# Fitting a minibinder to a response regulatory domain

How can a small helical protein cover a surface that mixes greasy side chains with charged and polar groups? Burying hydrocarbon is generally favorable, but a polar group stripped of water needs a new partner. That is the problem posed by this largely helical site on a response regulatory domain-containing protein from an Acidobacteriota bacterium.

Target sequence: MPRVLIVDDQKFVRDALRDLLAAKEPYWELSEAANGHEAVDLVRRTTPEVVVLDIVMDGMGGVAAAYEIQAIAPETKIVFISTHYTVGEASIITHLVGTGAFVQKADTARLLIPTIKRLLEEAGQPA

Starting binder, 91 residues: SLRHFRKFANKLIEFAEEHLDMNDEFVKKVQKVFKKMAEGEKLKELKKARKELKKIAEELKGEKGKEILKLLVPVALMVLSYIIYKMELAQ

Every structure and binding outcome here is predicted, and none is measured. The binder meets the target through its first and fourth helices. Each step makes one replacement in the incumbent, the best design so far.

## Lys86 to Arg

Does Lys86 to Arg deserve priority when choosing binders to make? Not particularly: predicted binding is about unchanged, and the starting design remains the incumbent. Either side chain puts a positive charge from helix 4 near target Arg44, so any repulsion presumably persists.

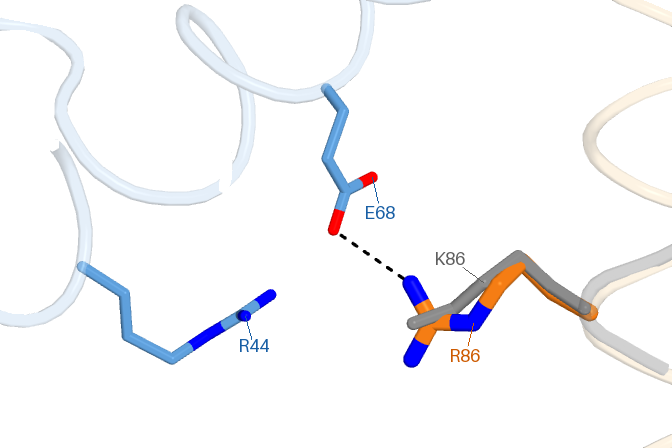
Lys86 to Arg near target Arg44 and Glu68, with the old side chain gray, the new one orange and target residues blue. In every panel, a dashed line is a polar contact in that particular model; the description keeps to bonds found in a majority of the models.

## Leu71 to Ser

Does Leu71 to Ser give better affinity than the incumbent has? No, predicted affinity is far poorer, so leucine stays. From helix 4, it nestles among target Tyr85, Glu89, Ile92 and Ile93, whereas serine only grazes Glu89 and Ile92. Binder Phe15 gains contact with target His95, but binder Lys11 loses its hydrogen bond to that residue's backbone. Small, polar serine probably leaves a hydrophobic patch uncovered.

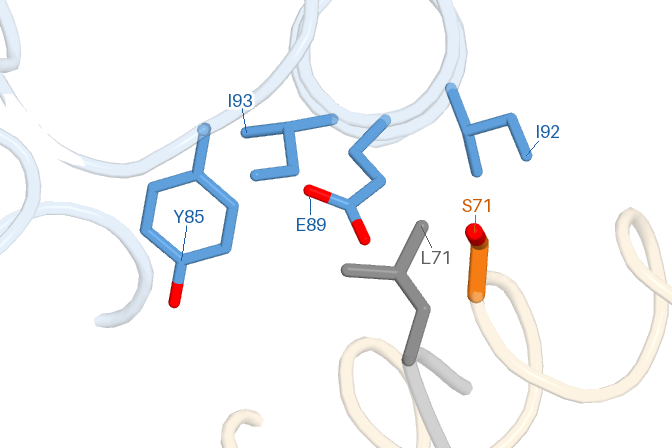
Leu71 to Ser beside target Tyr85, Glu89, Ile92 and Ile93.

## Ile83 to Val

Is it true that Ile83 to Val leaves binding unaffected? No, binding is predicted to rise, and this variant becomes the incumbent. Both side chains reach from helix 4 to target Tyr67. Valine is one carbon smaller, but the contacts do not explain its advantage.

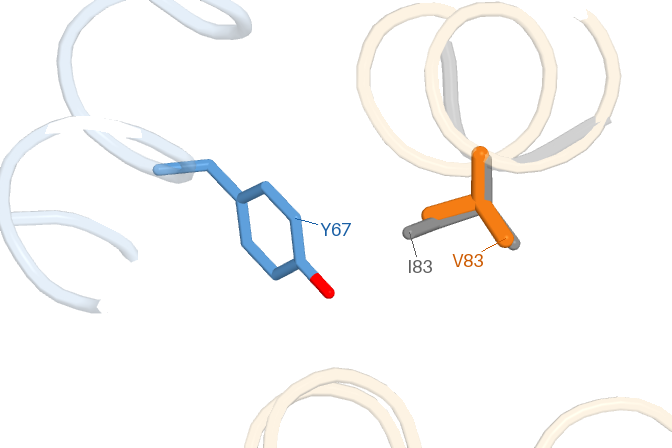
Ile83 to Val beside target Tyr67.

## Phe15 to Tyr

Relative to the incumbent, is the Phe15 to Tyr variant tighter or looser? Neither: computed affinity is similar, and phenylalanine stays. Either ring on helix 1 rests against target Ile92, and the added hydroxyl finds no evident partner.

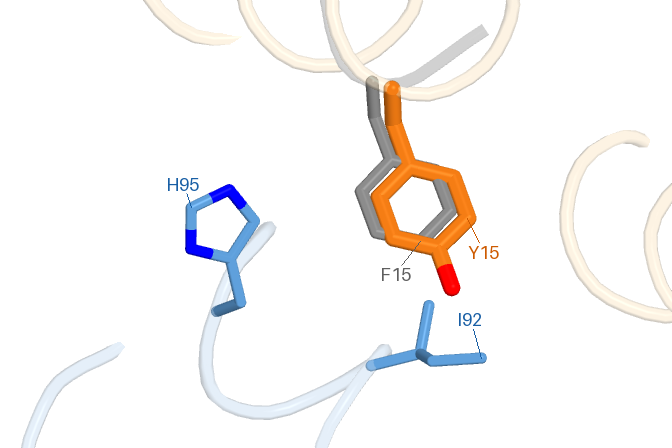
Phe15 to Tyr near target Ile92 and His95.

## His4 to Tyr

Should His4 to Tyr be a priority? No, predicted binding falls sharply, and histidine is retained. On helix 1, it hydrogen-bonds to the backbone of target Tyr67 and lies against Tyr67, Gln70 and Ala71. Tyrosine gives up that bond and the Gln70 contact, and binder Lys11 loses its bond to the backbone of target His95. The larger ring apparently cannot reproduce histidine's bonding geometry.

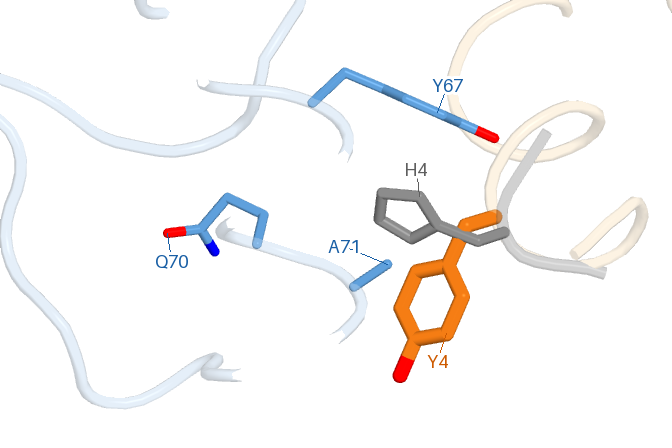
His4 to Tyr beside target Tyr67, Gln70 and Ala71.

## His4 to Val

Does His4 to Val improve on the incumbent's affinity? No, modelled affinity is much poorer, and the incumbent stands. Valine touches only target Tyr67, and its side chain cannot hydrogen-bond. A new contact between binder Met78 and target Gly61 seems inadequate compensation.

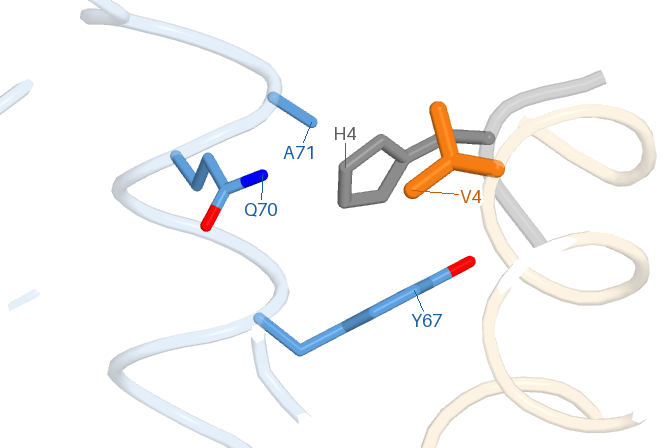
His4 to Val with target Tyr67, Gln70 and Ala71.

## Tyr82 to Ala

Would Tyr82 to Ala leave binding as it is? No, binding is expected to drop, so tyrosine remains. Its ring extends from helix 4 across target Met60, Ala64, Tyr67 and Glu68, while alanine scarcely reaches Ala64 and Glu68. Binder Tyr85 also parts from target His37. Lost packing is the likely cost.

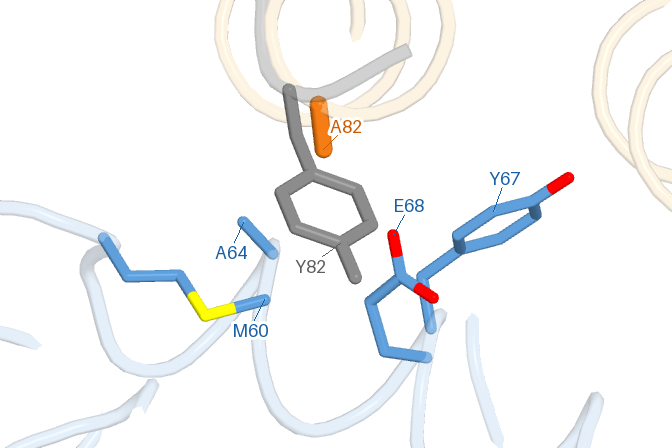
Tyr82 to Ala near target Met60, Ala64, Tyr67 and Glu68.

## Tyr85 to Phe

Does changing the binder's Tyr85 to Phe make it tighter or looser? Neither: predicted affinity roughly matches that of the incumbent, which is kept. Tyrosine on helix 4 leans on target His37, while phenylalanine only brushes it, suggesting that this contact contributes little.

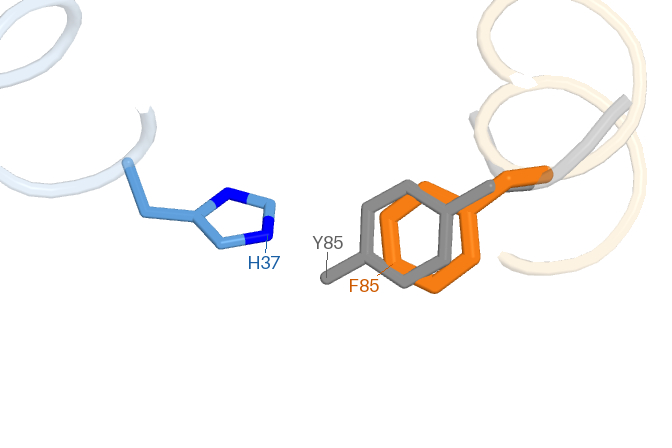
Binder Tyr85 to Phe beside target His37.

## His4 to Thr

Is His4 to Thr worth prioritizing? No, computed binding falls steeply, and histidine stays. Threonine keeps only the packing against target Tyr67, and its hydroxyl does not recover the backbone bond. Binder Phe5 also loses its packing on Tyr67, while binder Lys86 no longer lies near target Arg44. Tyrosine, valine and threonine all lack histidine's hydrogen bond and its contact with target Gln70, a plausible common cause.

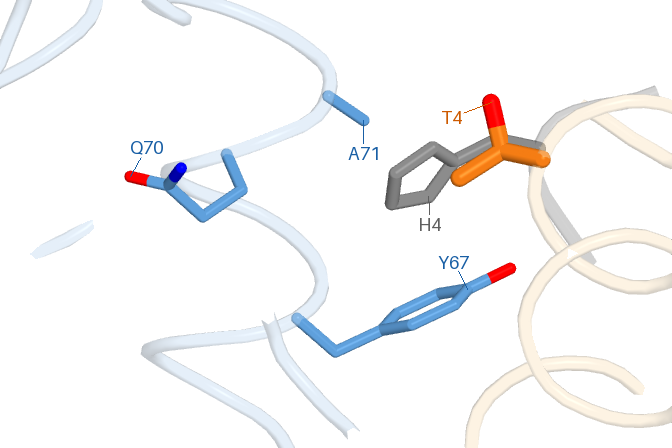
His4 to Thr near target Tyr67, Gln70 and Ala71.

## Pro74 to Lys

Does Pro74 to Lys offer better affinity than the incumbent? Yes, predicted affinity improves, and Lys74 is carried forward with Val83. Proline makes no lasting target contact, and lysine just skims target Tyr85. Elsewhere, binder Val75 gains contact with target Leu96, and binder Lys86 is no longer close to target Arg44. Proline lacks the backbone NH that helices use for hydrogen bonding, so its removal may help helix 4 settle against the target.

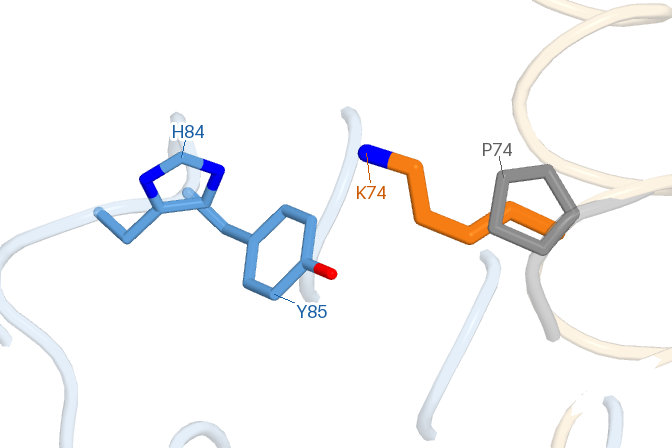
Pro74 to Lys near target His84 and Tyr85.

## Ile68 to Thr

Is it true that binding is indifferent to Ile68 to Thr? Yes, predicted binding is essentially unaffected, and isoleucine stays. It sits on helix 4 against target Ile92, which the smaller threonine hardly reaches. That contact appears dispensable.

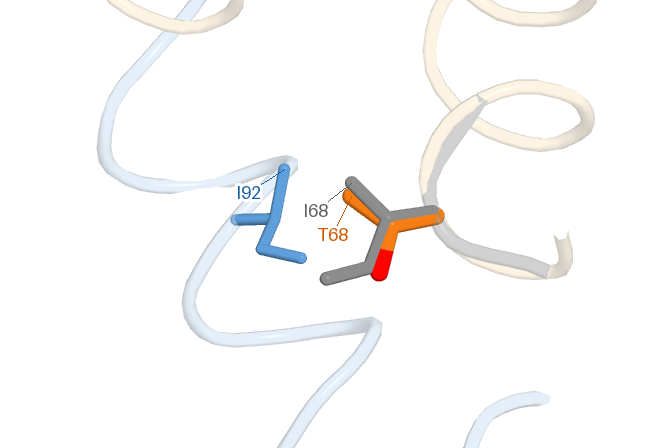
Ile68 to Thr beside target Ile92.

## Val79 to Leu

Is the Val79 to Leu variant tighter or looser than the incumbent? It is predicted to be far looser, so valine is kept. Valine on helix 4 meets target Tyr67, and leucine reaches Val63 and Ala64 as well. However, binder His4 loses its packing on target Ala71, and binder Phe5 and Phe8 lose theirs on Tyr67. The extra bulk may wedge helix 1 away from the target.

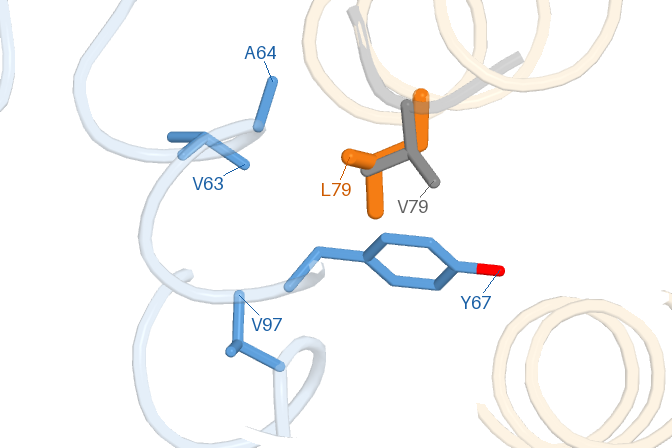
Val79 to Leu with target Val63, Ala64, Tyr67 and Val97.

## Phe8 to Trp

Should Phe8 to Trp move up the list of binders to make? No, modelled binding falls greatly, and phenylalanine remains. From helix 1, it contacts target Tyr67, Leu96 and Val97. Tryptophan misses Val97, binder Leu71 loses target Ile93, and binder Lys86 again approaches target Arg44. The larger ring probably fits poorly and disturbs the surrounding interface.

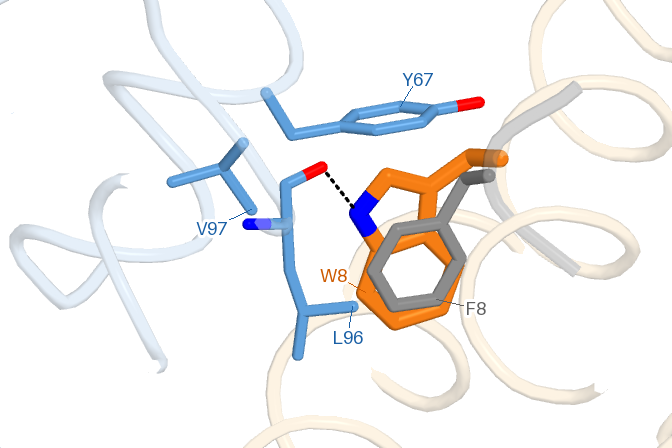
Phe8 to Trp beside target Tyr67, Leu96 and Val97.

## Met78 to Glu

Does Met78 to Glu raise affinity above the incumbent's? Yes, computed affinity is better, and Glu78 joins Val83 and Lys74. Methionine on helix 4 simply rests on target Val63. Glutamate lies against target Gly61, Val63 and Ala64 and hydrogen-bonds to the backbone of Gly62, Val63 and Ala64, although binder Phe8 loses target Val97.

A target helix begins at Gly62, and the first turn of a helix has unpaired NH groups and a partial positive charge. The carboxylate probably caps this turn, finding polar partners that repay the water it sheds.

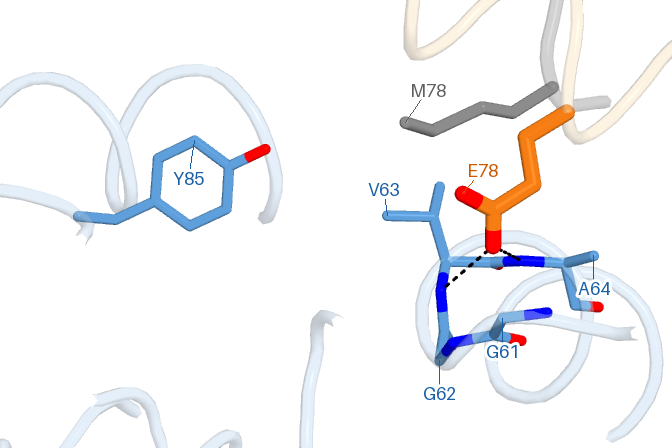
Met78 to Glu with target Gly61, Gly62, Val63, Ala64 and Tyr85.

## Phe15 to Tyr, revisited

In this incumbent, would Phe15 to Tyr leave binding unaffected? Yes, predicted binding is about the same, and the replacement is not adopted. Both rings now contact target Ile92 and His95. Binder Leu72 gains contact with target Leu96, to no apparent benefit.

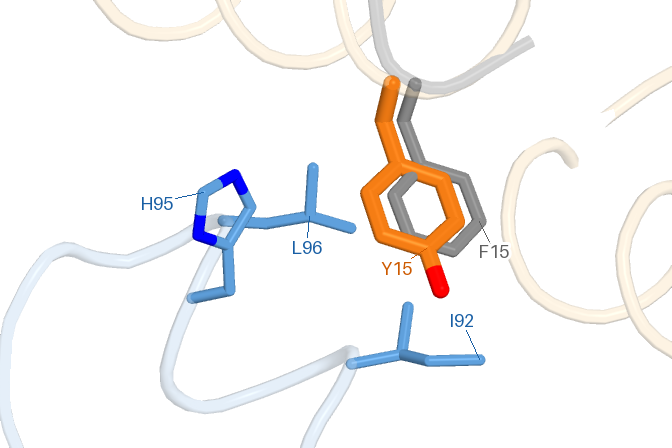
Phe15 to Tyr near target Ile92, His95 and Leu96.

## Val75 to Tyr

Compared with the incumbent, does Val75 to Tyr tighten or loosen binding? Neither: modelled affinity is about equal, and valine stays. On helix 4, tyrosine trades valine's contact with target Leu96 for Val63, Glu89 and Ile93, including a hydrogen bond to Glu89. Binder Lys11, Ile68 and Val79 gain contacts too, but binder Leu71 loses target Tyr85 and Ile93. The gains and losses may cancel.

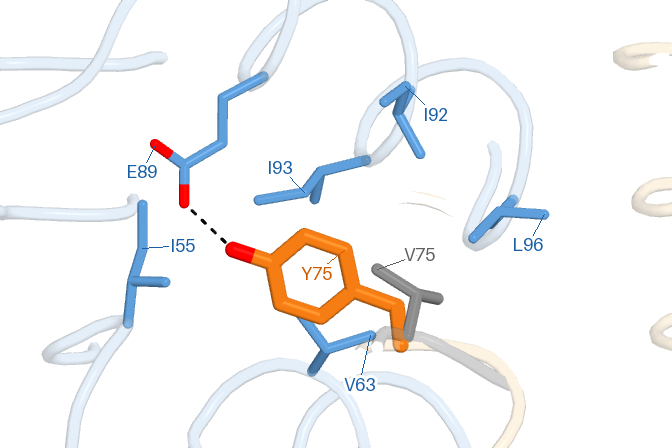
Val75 to Tyr among target Ile55, Val63, Glu89, Ile92, Ile93 and Leu96.

## What this target wants

The best design combines Ile83 to Val, Pro74 to Lys and Met78 to Glu. It is predicted to bind far better than the start, and its interface is modelled with confidence.

Final sequence: SLRHFRKFANKLIEFAEEHLDMNDEFVKKVQKVFKKMAEGEKLKELKKARKELKKIAEELKGEKGKEILKLLVKVALEVLSYVIYKMELAQ

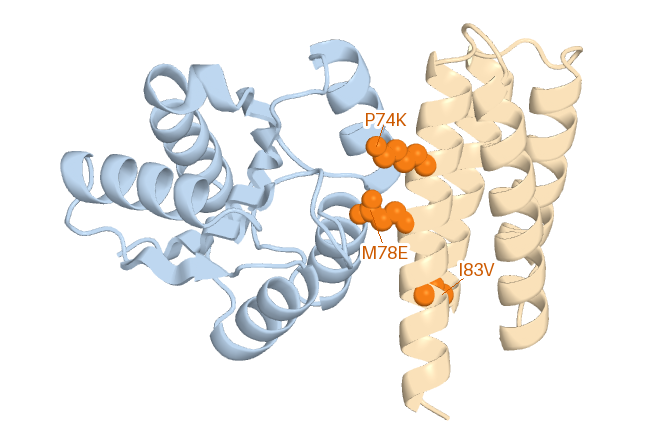
The final complex, with the target pale blue, the binder pale orange and side chains that differ from the start as orange spheres.

The predictions favor close hydrophobic packing around target Tyr67, Ile92, Ile93 and Leu96. On the binder, that means leucine at 71, a broad aromatic ring at 82, phenylalanine at 8 and compact valines at 79 and 83.

They also favor polar side chains that meet the target's backbone: histidine at binder position 4 for target Tyr67, and glutamate at 78 for the helix starting at target Gly62. At binder position 74 they prefer lysine to proline, and in the final model that lysine hydrogen-bonds to target Tyr85. Binder positions 15, 68, 75, 85 and 86 tolerate the replacements tried without benefiting.

The predictions argue against replacing binder His4, cutting back Leu71 or Tyr82, and enlarging Phe8 or Val79, where added bulk comes with lost packing elsewhere in the interface.